Minibinder variants against a phage tail protein

The target was a phage tail protein from Actinomycetes.

Target sequence: MLWKAGSMQLIDSEGHGVELRIVGYQFPDAADLRIRRSWLVIEGSAYSPQGDWPFRWQAMTPPEAVALKQWLQRVANVLVGGERPITQLRFTEPNLALSFDTSEAEPIELSISLDLEFSPPWQRRTRAGNPYVVSCRLTGGSISAAASEWATEIEPYPG

Starting binder sequence: GFNFFNGLFFLDNLDFLGNEDGAPTEEEVEEAAKALAELIKEYLEFAKNATPEDRKDLKDAKDFVKNQVRMLGTMIKFYEEGQARKAQ

Backbone model:
Amino acid sequence: MLWKAGSMQLIDSEGHGVELRIVGYQFPDAADLRIRRSWLVIEGSAYSPQGDWPFRWQAMTPPEAVALKQWLQRVANVLVGGERPITQLRFTEPNLALSFDTSEAEPIELSISLDLEFSPPWQRRTRAGNPYVVSCRLTGGSISAAASEWATEIEPYPG
Amino acid sequence: GFNFFNGLFFLDNLDFLGNEDGAPTEEEVEEAAKALAELIKEYLEFAKNATPEDRKDLKDAKDFVKNQVRMLGTMIKFYEEGQARKAQ
């Protein structure tokens, strides 16, 4: 049996959110090291009140994957005196973006924007152009755990 | 093989994504567009001279160029959004 047991999960108590994993480099056999390490294939699933769907695309570079880890770590600590990160994390591929909103207390609301190849199958056919947003409400501890899971995911893939 | 260094210059200049406004400057967009134009020229020359043994490298080069085109489009969109915020 072959499976990828690890993934990063940003899933709230209602079961809404996303899981993400790194499949590998897009160009794993490229002779030029900079091309080989240029993009990562990202795979995952979204869970929303309107339905669930898998997705897969070459949606991040290795530096962007590190930026996601760092952003999650900072969001996880925003309510306990940590340095506030930028509100919205974006990537050069438009498939994914994340933002957070919070009051002075938990939960922290994450908005996970899923576009193009990451959008739901019923929306991809319409070419409407607007991203689908999955909202989830998480504790700092849950977001910190997701950052740790992502750190493990990115470890084999230096940029 | 072919050297895609000019295309990788665009990847090396993604620091603007960490900025508070998340937007590139006009100069950064122009530099990225020039780098992409050079990468396309290199790809076309590689494709013209490619042999059957180059098939996989040619496909990877084409896909890499497509990635860069899509990244430039995103960069232009972020530039335009930044300009709209400044006009408010």

All structures and outcomes here are computed predictions, and none was tested by experiment.

Trial 1. Binding after D63G was predicted to be stronger. Asp63, in the binder's fourth helix, had rested against target Phe27, which glycine only grazed. Elsewhere, binder Phe5, Leu14 and Asp60 gained contacts with target Ile35, Glu64 and Ala30, respectively, while binder Leu8 left target Arg34. Removing a carboxylate from beside an aromatic ring may have let the binder settle more comfortably. This variant became the parent sequence, the basis for further edits.

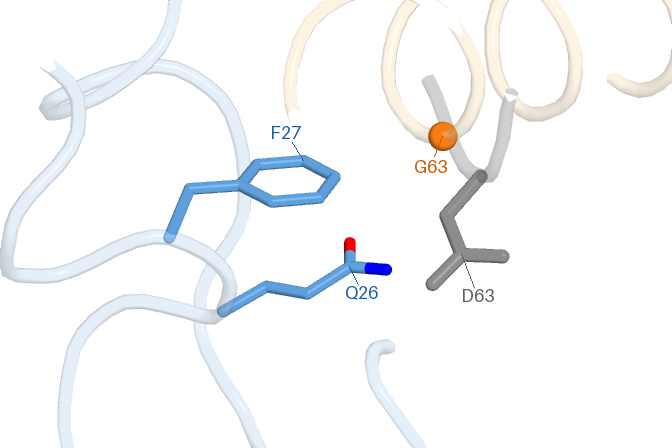
D63G near target Gln26 and Phe27, with the old side chain in gray, the new residue in orange and target residues in blue. The close-ups each come from a single predicted structure, whose polar contacts are dashed; the text counts only contacts that most of the models share.

Trial 2. Here L11F, N67S and Q68R were examined together. Predicted binding was essentially unaffected, and the parent sequence stayed. Binder Leu11 had lain against target Ser38 and Trp39, whereas phenylalanine found no lasting partner. Binder Ser67 and Arg68 both remained against Trp39, but the shorter serine lacked asparagine's hydrogen bond to target Gln26. The lost contacts may have been dispensable, or the edits may have offset one another.

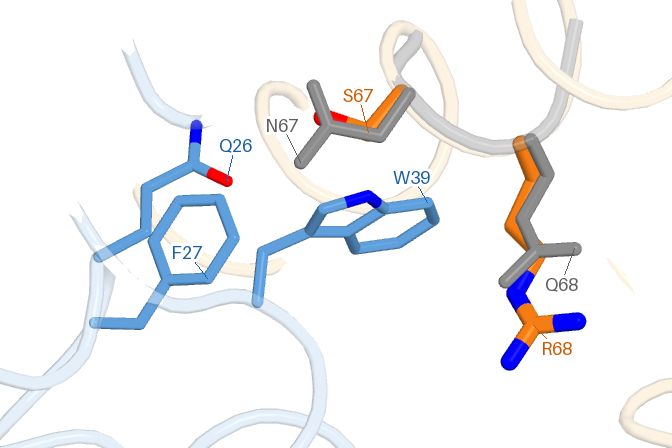
N67S and Q68R with target Gln26, Phe27 and Trp39.

Trial 3. The binder bearing N19R was predicted to stick to the target far better than the parent sequence, and the edit was carried forward. This binder loop position only brushed target Ile86, whether it held asparagine or arginine. Meanwhile, binder Arg70 lost its packing against target Trp57 and Glu93 and its salt bridge to target Glu117. These contacts did not explain the large gain.

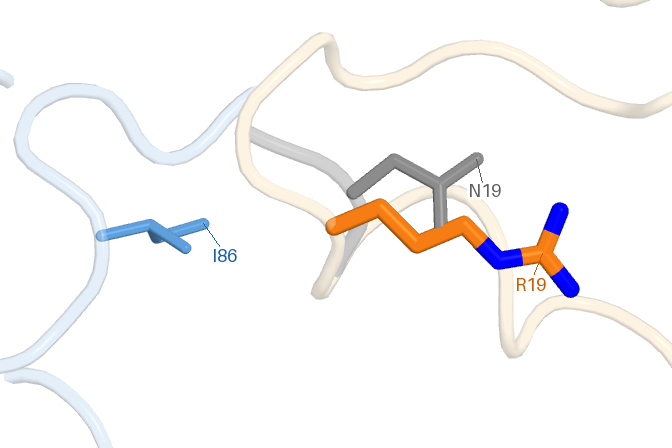
N19R beside target Ile86.

Trial 4. L17F, R19G and F78W together gave a complex predicted to be looser than that of the parent sequence, and were dropped. In the binder's second helix, Leu17 had touched target Glu64, but the larger phenylalanine met target Ala67 and Leu89 instead. Binder Gly19 lost the faint contact with target Ile86. Binder Trp78 kept phenylalanine's contact with target Arg90 and also reached target Phe91 and Thr92. Giving up the favorable Arg19 plausibly contributed, though this trial could not apportion the loss.

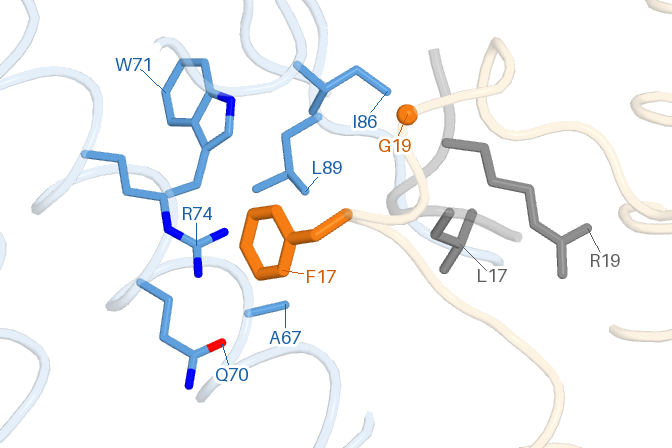
L17F and R19G, with the old binder laid onto the new pose, near target residues including Ala67, Ile86 and Leu89.

Trial 5. F78W alone was predicted to disfavor complex formation and was not kept. The tryptophan, in the fourth helix, stayed against target Arg90 and added target Phe91. Other contacts shifted: binder Leu14 and Leu17 left target Glu64 for target Thr92 and Arg90, respectively, binder Arg70 regained target Trp57, and binder Thr74 stopped packing against Thr92. The bulkier ring may have pushed its neighbors into a poorer fit.

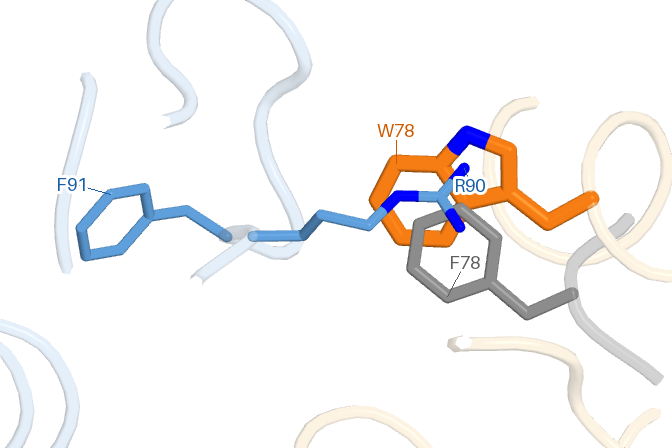
F78W with target Arg90 and Phe91.

Trial 6. Modelled binding after F5V, R19K and F64G was weaker, so the parent sequence was retained. Binder Val5 sat against target Asp32 and Arg34, where phenylalanine had only skimmed Arg34, and binder Lys19 lightly touched target Ile86 and Arg90. In the fourth helix, binder Phe64 had covered target Ile35 and Ser38, while glycine scarcely reached target Phe27. Removing that ring probably left a hydrophobic patch uncovered, although its effect was not isolated.

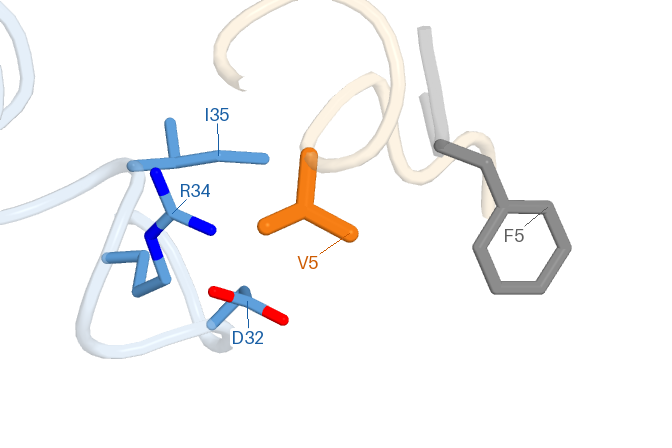
F5V near target Asp32, Arg34 and Ile35, with the old binder overlaid on the new pose.

Trial 7. Here F4Y, F5D and F10M were examined. They enhanced predicted binding, and all three first-helix edits entered the parent sequence. Binder Phe4 had contacted target Asp32, whereas tyrosine lay against target Ile35. Binder Asp5 turned a glancing contact with target Arg34 into a salt bridge, and binder position 10 had no stable partner before or after. Binder Leu8, Leu11 and Leu14 picked up target Ile35, Trp39 and Thr92, respectively, as some other packing lapsed. The new charge pair offered a plausible explanation, but the gain belonged to the group.

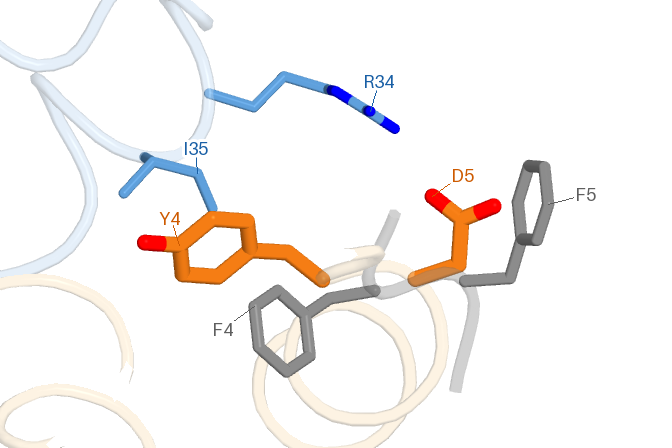
F4Y and F5D near target Arg34 and Ile35, with the old binder laid onto the new pose.

Trial 8. The binder bearing L14Q, K56Y and M71Q was expected to hold the target less well than the parent sequence, and was set aside. Binder Gln14 preserved leucine's packing against target Thr92 and added a hydrogen bond to it. Binder Tyr56 lost lysine's marginal contact with target Asp29. Binder Met71 had spanned target Trp39 and Thr92, but glutamine kept only Thr92. Amides are costly to withdraw from water, so the new hydrogen bond may not have repaid the replacement of hydrophobic side chains.

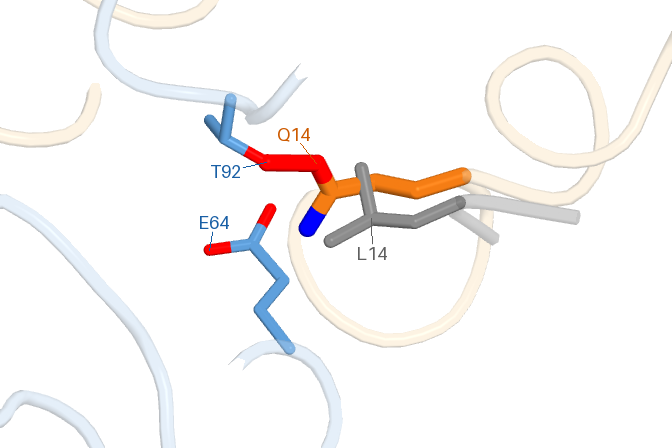
L14Q with target Glu64 and Thr92.

Trial 9. G18P, F64Y and N67T together were flagged as far looser in predicted binding than the parent sequence, and were discarded. Binder Pro18 lost glycine's slight touch on target Ile86. Binder Phe64 had nestled among target Phe27, Ile35 and Trp39, but tyrosine retained only Phe27. Binder Thr67 stayed on Trp39 without the hydrogen bond to target Gln26, and binder Met71 came away from Trp39. Since losing that bond had been tolerated in trial 2, likelier causes were a hydroxyl in a hydrophobic site or a proline straining the second helix.

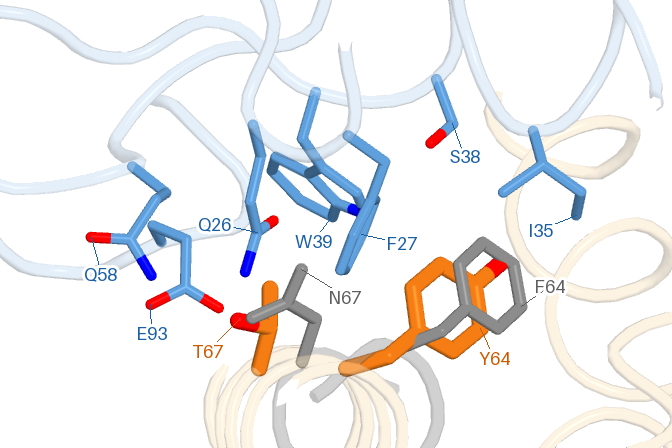
F64Y and N67T among target residues including Gln26, Phe27, Ile35 and Trp39.

Trial 10. G18E was predicted to leave complex formation about the same and was not adopted. Like glycine, glutamate at this second-helix position made only passing contact with target Ile86. There appeared to be room for a charged side chain, but little for it to gain.

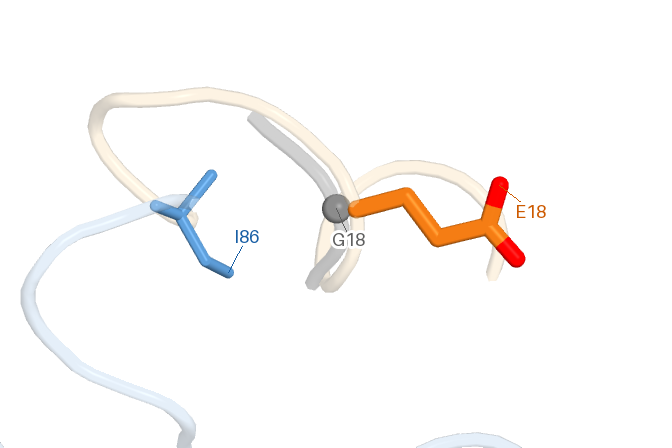
G18E beside target Ile86.

Trial 11. Computed binding after R19M, F64L and R70Y was far weaker, and none was kept. The binder could not be placed reliably on the target, so its new contacts were unknown. In the parent sequence, Arg70 had lain against target Trp57 and Glu93, formed salt bridges with target Glu93 and Glu117, and hydrogen-bonded to target Asn95. Neutral tyrosine could not supply those charge pairs. The binder also gave up Arg19 near target Ile86 and the Phe64 ring among target Phe27, Ile35 and Trp39, so any of the edits could have contributed.

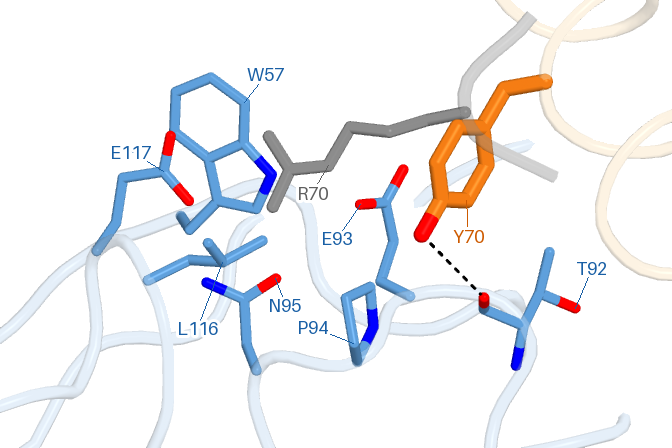
R70Y with target residues including Trp57, Glu93, Asn95 and Glu117.

Trial 12. Here K56E was examined. Predicted binding was largely unchanged, and the parent sequence stood. Lys56, in the binder's fourth helix, had only just reached target Asp29, and glutamate made no persistent contact. Tolerance of a charge reversal suggested that this lysine added little at the interface.

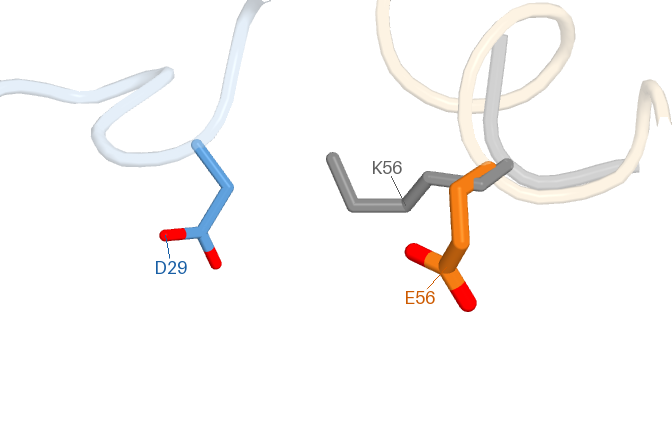
K56E near target Asp29.

Trial 13. The binder bearing L11E was modelled as sticking less well than the parent sequence, and the edit was dropped. Leucine had rested on target Trp39, while glutamate had no regular partner. Binder Leu8 also lost target Arg34 and Ile35, and binder Asp21 lost a backbone hydrogen bond to target Arg90, despite new packing elsewhere, such as binder Phe2 on Ile35. Phenylalanine at position 11 had also lost contact in trial 2 without a net penalty, so the trouble may have been a charge that unsettled the first helix.

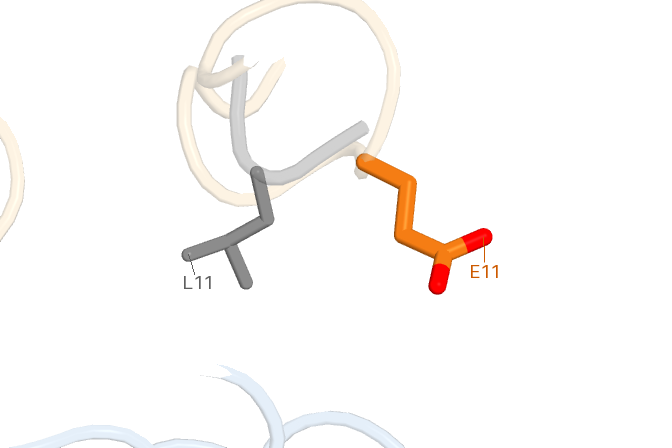
L11E, with the old binder laid onto the new pose and no target residue near enough to be drawn.

Trial 14. R70E was flagged as giving a much looser predicted complex than the parent sequence, and was rejected. Arginine's salt bridges to target Glu93 and Glu117 disappeared, along with its hydrogen bond to target Asn95 and its packing against target Trp57. The new glutamate instead put a negative charge near Glu93. Binder Asp21 and Gly22 also lost their backbone hydrogen bonds to target Arg90. As a lone edit, this strongly suggested that the acidic site preferred a positive partner.

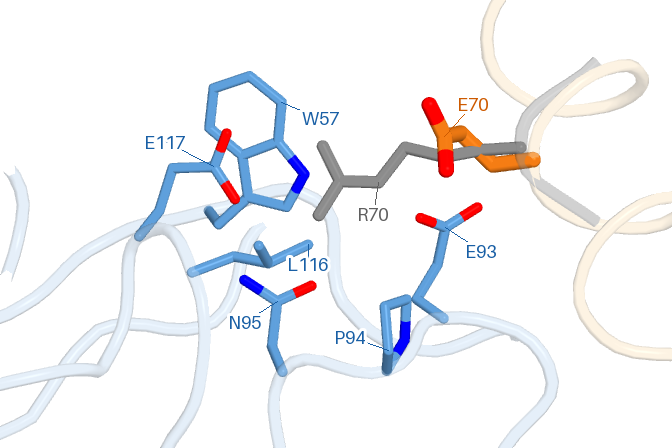
R70E among target residues including Trp57, Glu93, Asn95 and Glu117.

Trial 15. Y4F, D5K and A37P together were predicted to disfavor complex formation and were not carried forward. Binder Phe4 stayed on target Ile35 and added a backbone hydrogen bond to target Asp32. Binder Lys5 lost aspartate's salt bridge to target Arg34, as expected of a like charge. Binder position 37 had no lasting target contact in either form, but proline could have distorted the third helix. The result fitted a preference for an acid at position 5 without establishing it.

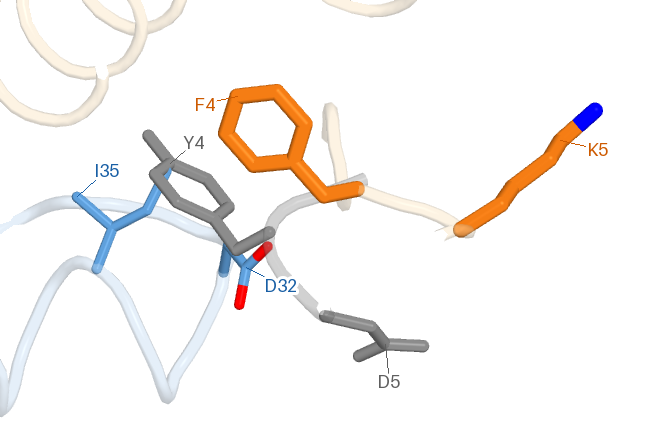
Y4F and D5K near target Asp32 and Ile35, with the old binder overlaid on the new pose.

The best design overall came from trial 7. It carried F4Y, F5D, F10M, N19R and D63G, and was predicted to bind far better than the starting design, with a confidently modelled interface.

Final binder sequence: GFNYDNGLFMLDNLDFLGREDGAPTEEEVEEAAKALAELIKEYLEFAKNATPEDRKDLKDAKGFVKNQVRMLGTMIKFYEEGQARKAQ

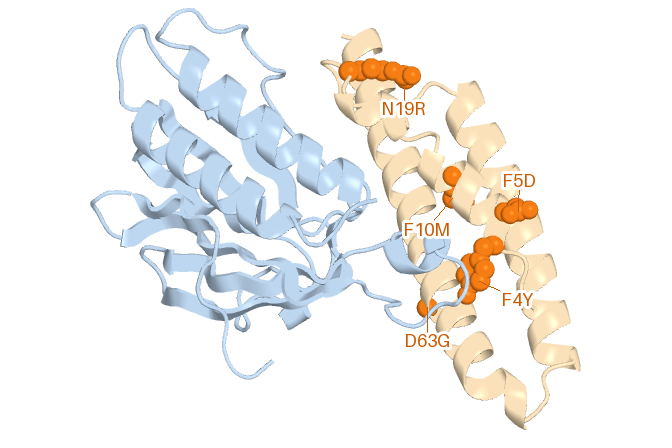
The whole final complex, with the target in pale blue, the binder in pale orange and the side chains that differ from the start as orange spheres.

The predictions favored an interface built around the binder's fourth helix. Arginine at position 70, facing target Glu93 and Glu117, had the clearest support. Phenylalanine at 78 suited target Arg90 better than tryptophan did. Hydrophobic side chains also appeared preferable at 64, among target Phe27, Ile35 and Trp39, and at 14 and 71, against target Thr92, though these were changed only in combinations. Binder Thr74 hydrogen-bonded to the backbone of target Thr92 and binder Glu81 paired with target Arg90, but neither was varied.

Elsewhere in the binder, the predictions favored leucine at 11 against target Trp39 and, less certainly, an aromatic ring at 4 against target Ile35 and an acid at 5 beside target Arg34. Glycine at 63 and especially arginine at 19 helped despite minimal direct contact, while positions 18 and 56 tolerated glutamate. The predictions argued against negative charge at 70 or 11 and extra bulk at 78. Grouped edits also cautioned against replacing Phe64, making 14 and 71 polar, or placing proline in the helices.